User: The target is the pili assembly chaperone C-terminal domain-containing protein from Enterobacter sp. RHBSTW-00175.

Target sequence: MSKLAASPSTPWDKLVWKTTGNTLVVSNPSPYVVRLSQQVKTLPSGNKGMLSKTWILPGETETIKMEKPVTDSQIKIFPASRFGIAVNDYTAAVNK

Starting nanobody, numbered sequentially along the chain: QVQLQESGGGLVQPGGSLRLSCAASGLTSDYYLWSWYRQAPGKERELVATTSSVSDFRQYADSVKGRFTISRDNAKNTVSLQMNSLKPEDTAVYYCNLIVFLTSDEYEYWGQGTQVTVSS

Here is the predicted structure of the unmutated complex.
């Protein structure tokens, strides 16, 4: 996690991650477009999933197909900067 | 090539209403953001309202919140701005803006603008 993970330039930290049954759901309640790699991984188990695209629009919600039922409380994601350049990975909480 | 055409501007008395509309042609993506901007003489262009193609997300400038409503019609590729309780301070050229998302890139388009004048 970089020192800049919580700065205004880090819109991925506004994403909300929650479980619904065996699935993972992401939503973007912020006014910012979030760019990131499609791959996500919950921790500590390492359970993997794939987003449908490399962006999430303001107000967008996506149900993510995970390889296994989701039991972890943390998720690792791989953000990109506003210029599309990969940055350090980011770990967020998964809510129920 | 995406092209945007605004309509609905005009002259109105304070307290009146106008509805702006913007139509897009040439859209090839389902993922885009609509915005309305405005620019008054001698001032910088400012964001008025934003919505997305995929949700009921809406954001407004503080100066218009509660008076203006942005809406979209994906089937017609249009966005509208209902402007109520208009004030002289709302006088400006209003611009339609569209950002279209493709793969790992984005493309921004602007309309030519429509004049709104609020005057007694």
């Amino acid at each position: 996690m970089s020192k800049l993970a919580a700065s205004p330039s880090t819109p991925w930290d506004k994403l909300v991650w929650k479980t619904t049954g065996n699935t993972l759901v992401v939503s973007n309640p912020s006014p910012y477009v979030v760019r990131l790699s499609q791959q996500v991984k919950t921790l500590p188990s390492g359970n993997k999933g794939m987003l449908s695209k490399t962006w999430i629009l303001p107000g967008e919600t996506e149900t993510i197909k995970m390889e296994k039922p989701v039991t972890d409380s943390q998720i690792k994601i791989f953000p990109a900067s506003r210029f599309g350049i990969a940055v350090n990975d980011y770990t967020a909480a998964v809510n129920k | 090539q995406v092209q945007l055409q605004e309509s609905g501007g005009g002259l109105v008395q304070p307290g009146g209403s106008l509805r702006l509309s913007c139509a897009a042609s040439g859209l090839t993506s389902d993922y885009y953001l609509w915005s309305w901007y405005r620019q008054a003489p001698g001032k910088e262009r400012e964001l008025v309202a934003t919505t997305s193609s995929v949700s009921d997300f809406r954001q407004y400038a503080d100066s218009v919140k509660g008076r203006f409503t942005i809406s979209r019609d994906n089937a017609k590729n249009t966005v509208s701005l209902q402007m109520n309780s208009l004030k002289p301070e709302d006088t400006a050229v209003y611009y339609c803006n569209l950002i279209v998302f493709l793969t790992s890139d984005e493309y921004e388009y602007w309309g030519q603008g429509t004049q709104v004048t609020v005057s007694s």

Reply: Every structure and effect on binding here is a computed estimate, presumably reasonable but not measured.

User: Tell me whether L33S affects how the binder binds the target.

Reply: It seems to: predicted binding weakens sharply. In CDR1, L33 rests against target P58. With serine, the binder has no reliable placement, perhaps because it loses that nonpolar contact. The starting design remains the parent sequence.

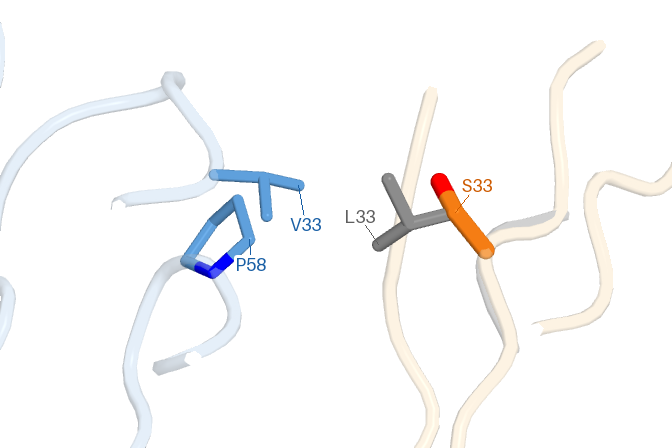
L33S beside target V33 and P58, with the old side chain gray, the new one orange and target residues blue. Only one of the repeated predictions is pictured each time, with dashes for its possible hydrogen bonds; the text counts only contacts that most of the models share.

User: Rate L33S with D105R: helps, hurts, or neutral?

Reply: The pair helps in the prediction, and both edits enter the parent sequence. S33 still meets target P58, while CDR3 position 105 goes from grazing target R35 to having no lasting contact. The binder shifts, bringing its L47 against target P31 and Y32 and its T50 against P31, and giving up hydrogen bonds to target P58 and T54. Since L33S alone fares badly, D105R makes the difference, though no direct contact explains how.

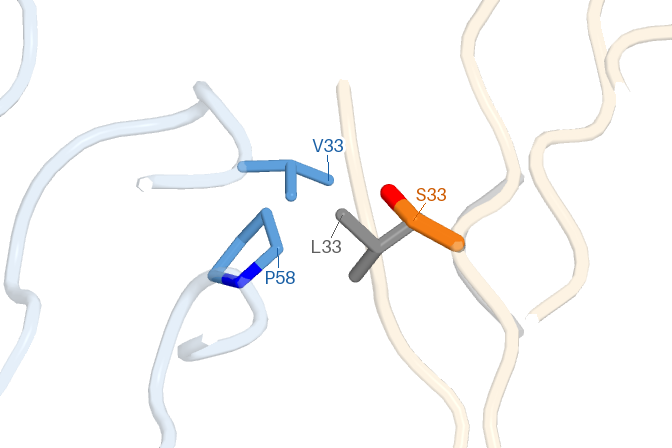
L33S with target V33 and P58.

User: Say what F57T with F101S does to the interaction with the target.

Reply: It greatly loosens the modelled interaction. F57 in CDR2 covers target P29, S30, P31, P58 and G59, and F101 in CDR3 lies against target V33, W55 and L57. Small polar replacements leave no convincing bound arrangement. Losing aromatic surface is a likely cause, but this round cannot separate the edits.

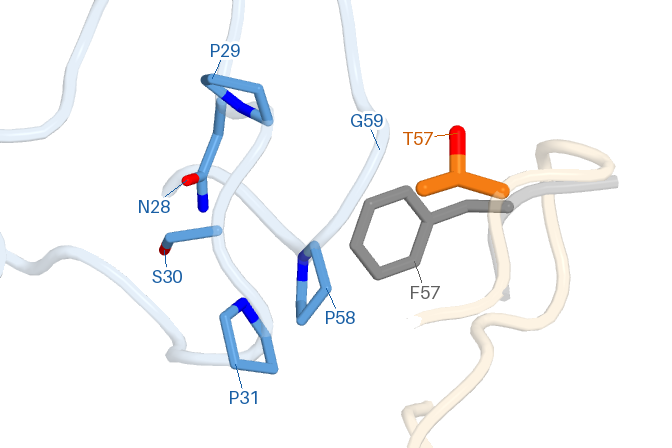
F57T among target P29, S30, P31, P58 and G59.

User: Good or bad for binding: S33D with I99T?

Reply: Bad, by a large predicted margin. Binder S33 touches target P58, and I99 in CDR3 touches target V33. Both partners are nonpolar, so added charge or polarity may explain why the variant finds no dependable fit.

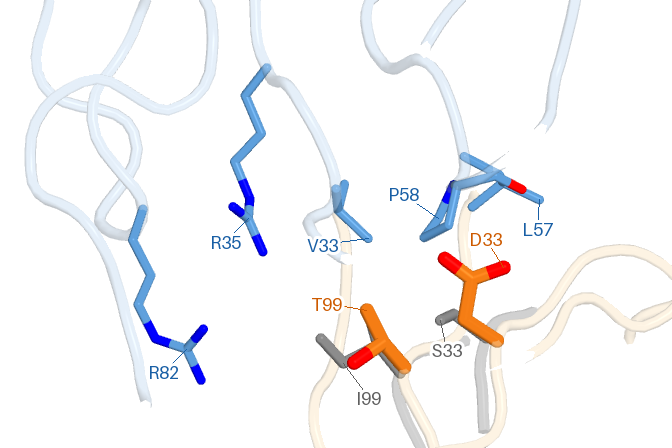
S33D and I99T near target V33, R35, L57, P58 and R82.

User: Tell me whether F57Y affects binding.

Reply: It seems to: computed binding is far weaker, with no trustworthy pose. Tyrosine adds only a hydroxyl, which suggests that the ring's seat between target P29–P31 and P58–G59 lacks room or a partner for that group.

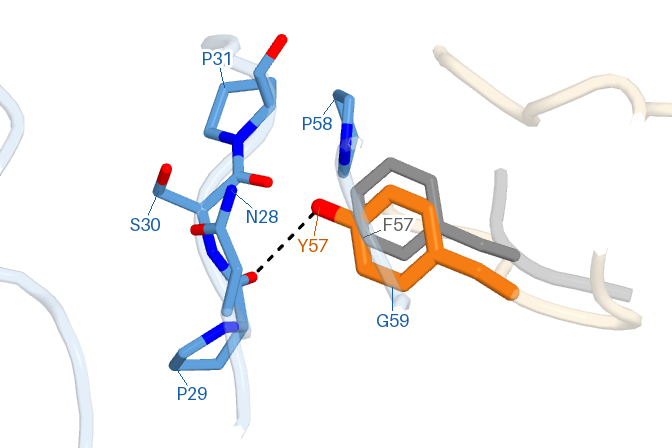
F57Y beside target N28 through P31, P58 and G59.

User: Rate F57V: helps, hurts, or neutral?

Reply: It hurts predicted binding badly, and the binder's placement becomes uncertain. Valine is still hydrophobic, but it is short and branched, and probably cannot span the target's P31 and P58 loops as phenylalanine does.

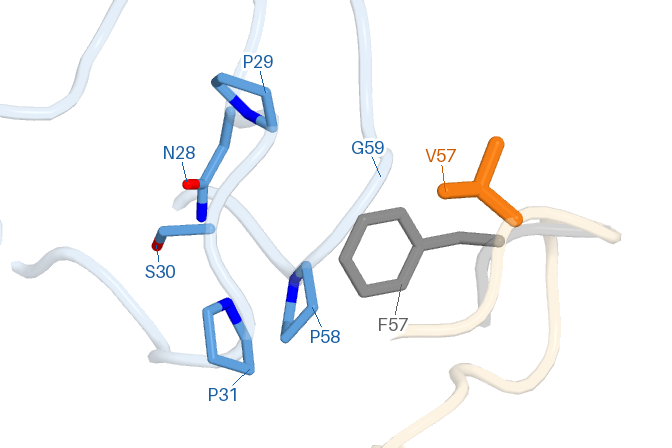
F57V with target P29, S30, P31, P58 and G59.

User: Say what Y32S with V54M does to the interaction.

Reply: It loosens the predicted interaction. Binder position 32 in CDR1 only brushes target L57, before and after. V54 in CDR2 contacts target L57 and E60, whereas methionine keeps only L57. Binder R45 gains a hydrogen bond to the target K3 backbone, apparently without compensating. Neither edit can be blamed alone, and neither is kept.

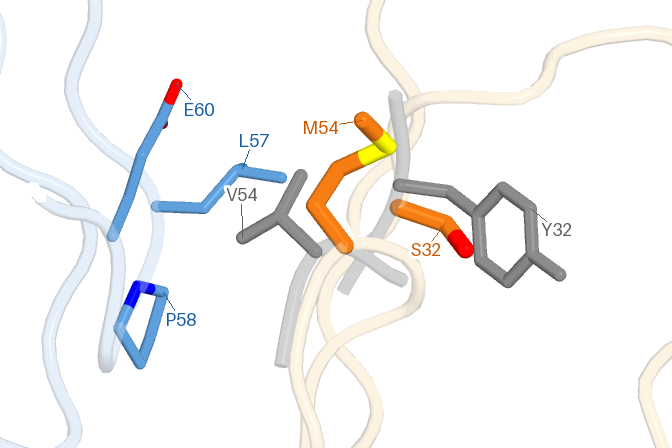
V54M and Y32S near target L57, P58 and E60.

User: Good or bad for binding: Y31S?

Reply: Good, according to the prediction, and it joins the parent sequence. Y31 in CDR1 leans on target K53, W55 and L57, while serine makes a hydrogen bond to W55. Binder S55 loses its bond to the target G59 backbone. A compact polar partner may suit this spot better than a bulky ring.

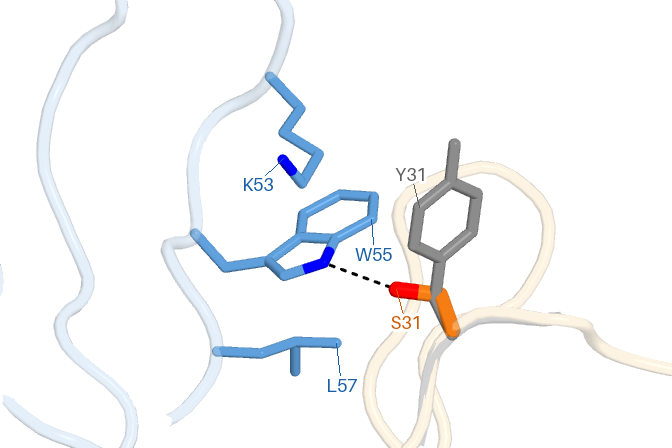
Y31S beside target K53, W55 and L57.

User: Tell me whether S31I with T50V affects binding.

Reply: It seems to: expected binding drops steeply, and no clear pose emerges. Isoleucine's side chain cannot keep binder S31's hydrogen bond to target W55. Valine removes the hydroxyl from T50, a CDR2 residue against target P31 and P58. Either change could be responsible.

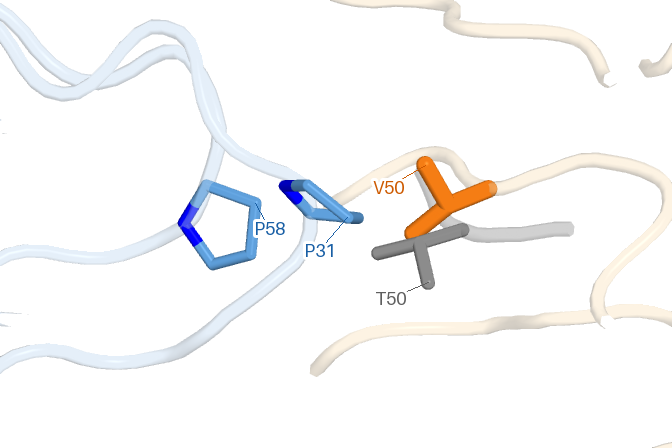
T50V with target P31 and P58.

User: Rate F101N: helps, hurts, or neutral?

Reply: It hurts modelled binding. Binder F101 covers target V33, W55 and L57, but asparagine reaches only W55, and binder I99 also leaves V33. New backbone hydrogen bonds from binder L102 and T103 to target R35 seem a poor trade for that hydrophobic coverage.

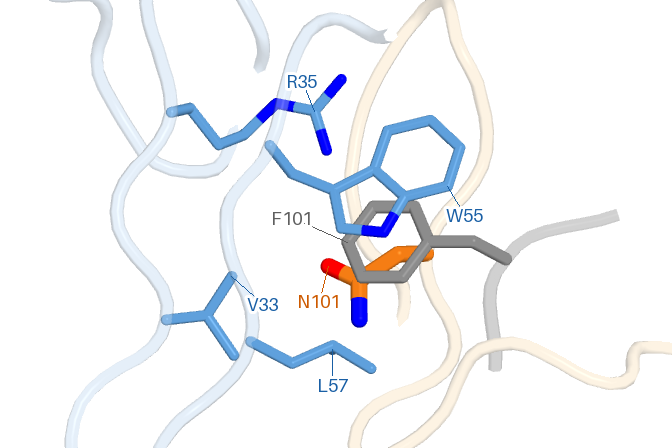
F101N among target V33, R35, W55 and L57.

User: Say what I99D does to the interaction.

Reply: It loosens the computed interaction severely, leaving no credible placement. Binder I99 sits against target V33. Aspartate would presumably have to shed water beside that nonpolar side chain, which offers its charge nothing in return.

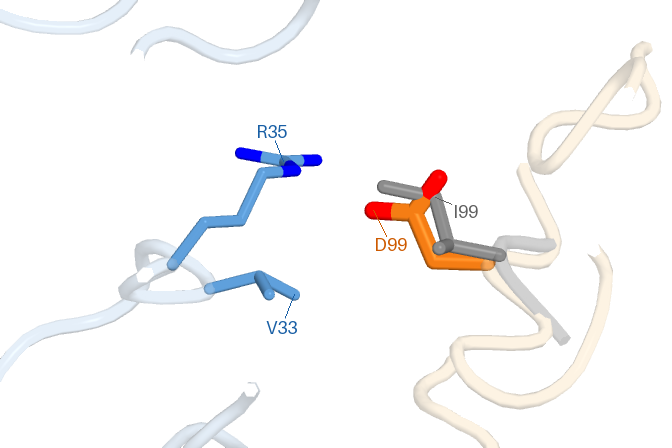
I99D near target V33 and R35.

User: Good or bad for binding: D56G?

Reply: Good in the prediction, so the parent sequence takes it. Neither residue at this CDR2 position holds a contact with the target. Elsewhere, binder Y37 now meets target A6, and binder Q59 hydrogen bonds to the target P29 backbone. Glycine's backbone freedom may let the loop settle differently, an indirect effect.

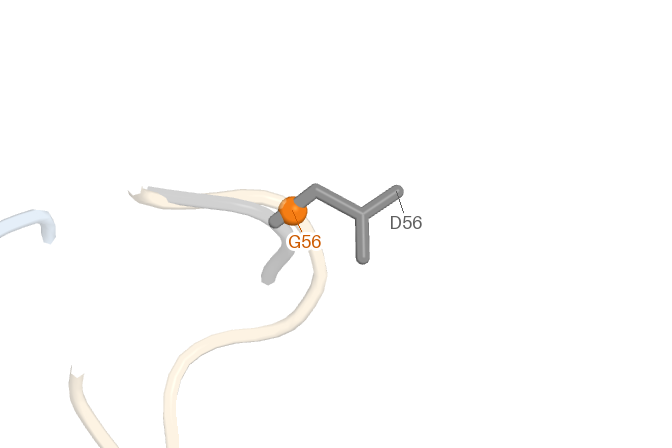
D56G, with no target residue close enough to draw.

User: Tell me whether F57M affects binding.

Reply: It seems to: predicted binding weakens greatly, and the pose is unresolved. In this parent sequence, F57 lies against target P29, P58 and G59. Methionine is sizeable and nonpolar but flexible. Together with the tyrosine and valine results, this points to a preference for a flat, unsubstituted ring.

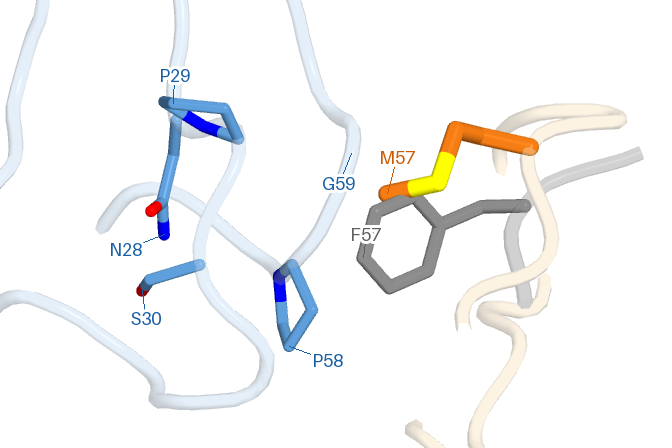
F57M beside target N28, P29, S30, P58 and G59.

User: Rate T50V with S52I: helps, hurts, or neutral?

Reply: The pair hurts heavily in the prediction, with no reliable complex. Binder T50 contacts target P31 and P58, while S52 in CDR2 touches P58 and hydrogen bonds to its backbone. Both hydroxyls disappear and isoleucine adds bulk. T50V now appears in two poor pairs, but its own effect remains unknown.

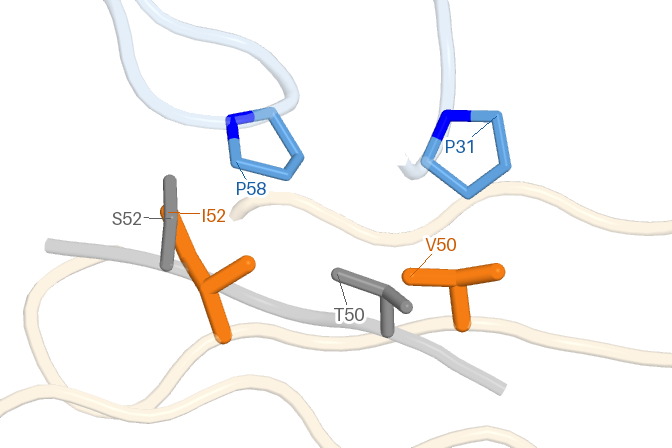
S52I and T50V with target P31 and P58.

User: Say what S52K does to the interaction.

Reply: It loosens the modelled interaction drastically, and the binder has no assured position. Serine fits close against the target P58 backbone. Long, charged lysine probably crowds that spot and loses the short-range hydrogen bond.

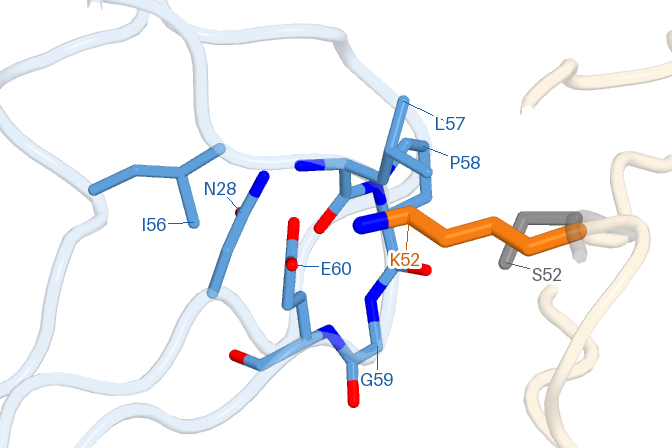
S52K near target L57, P58, G59 and E60.

User: Good or bad for binding: S53R?

Reply: Neither good nor bad, as predicted, so the parent sequence keeps serine. S53 in CDR2 only skims target L57, whereas arginine lies against it. Extra contact need not bring a gain, perhaps because restraining a long side chain has its own cost.

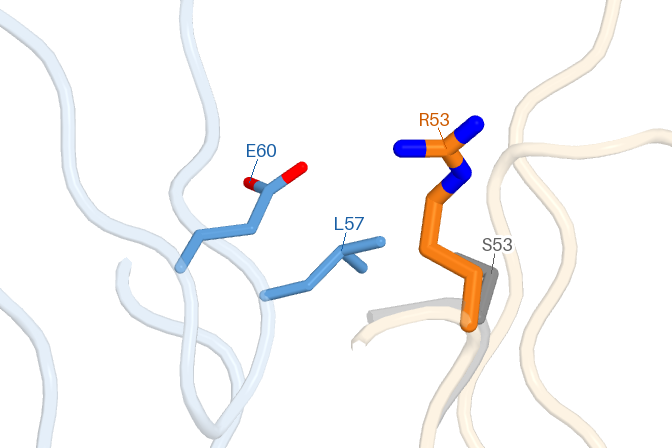
S53R beside target L57 and E60.

User: Tell me whether S33L affects binding.

Reply: It seems to: computed binding is much weaker. Restored leucine touches target P58, as serine does, but the binder shifts. Its L47 leaves target P31 and Y32, its Y37 leaves target A6, and its L47 and Q59 meet target L4. Leucine beats serine in the starting design, so the preference here appears to depend on the other edits and the pose.

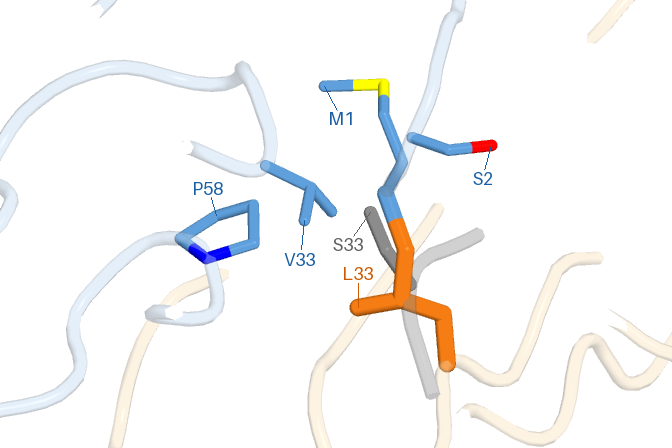
S33L with target M1, S2, V33 and P58.

User: Rate V54A: helps, hurts, or neutral?

Reply: It is about neutral for predicted binding, and valine stays. Both side chains contact target G59 and E60, so valine's extra bulk seems dispensable.

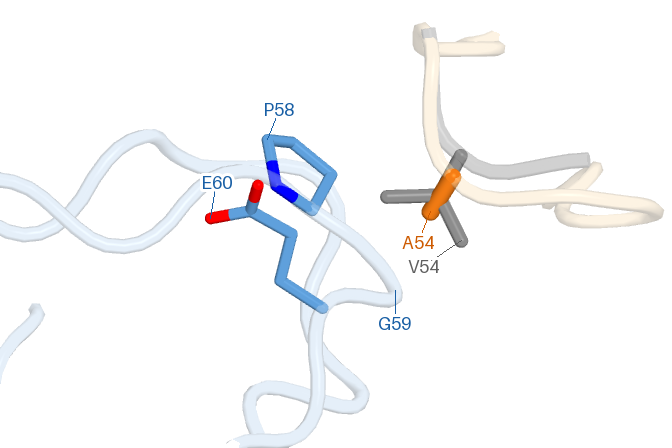
V54A near target P58, G59 and E60.

User: Which design comes out best?

Reply: The one carrying Y31S, L33S, D56G and D105R. It is predicted to bind far better than the start, with moderate confidence in its interface.

Final sequence: QVQLQESGGGLVQPGGSLRLSCAASGLTSDSYSWSWYRQAPGKERELVATTSSVSGFRQYADSVKGRFTISRDNAKNTVSLQMNSLKPEDTAVYYCNLIVFLTSREYEYWGQGTQVTVSS

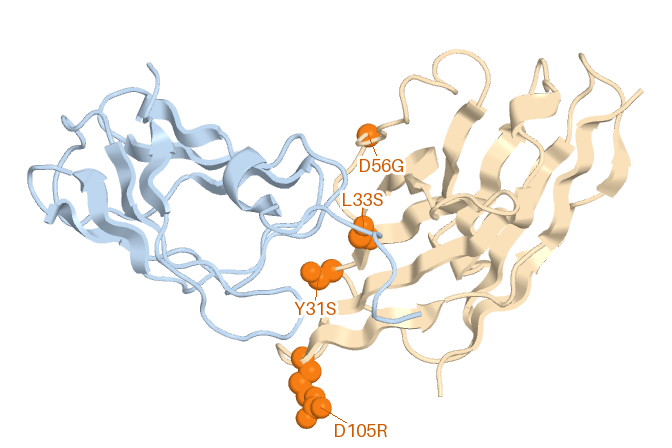
The whole final complex, target pale blue and binder pale orange, with side chains that differ from the start as orange spheres.

User: What does this target want from a binder?

Reply: The predictions favor nonpolar coverage of two neighboring patches. The target's proline-bearing loops around P29 and P58 take phenylalanine at binder position 57, where tyrosine, valine and methionine all fare badly. The patch of target V33, W55 and L57 takes binder I99 and F101, where charged or polar replacements are best avoided.

Around these, they favor small polar binder residues: S31 bonding to target W55, S52 bonding to the target P58 backbone, and S33 against P58, provided R105 accompanies it. In that setting, avoid bulk at 31, 33 and 52. Binder positions 53 and 54 are more forgiving, accepting arginine and alanine respectively.

The modelled interface also includes binder L47, T50 and Q59 around target P31, and salt bridges from binder E106 and E108 to target R35 and R82, though no round isolates their value. Finally, the predictions favor binder G56 and R105, which seem to help without holding any target contact themselves.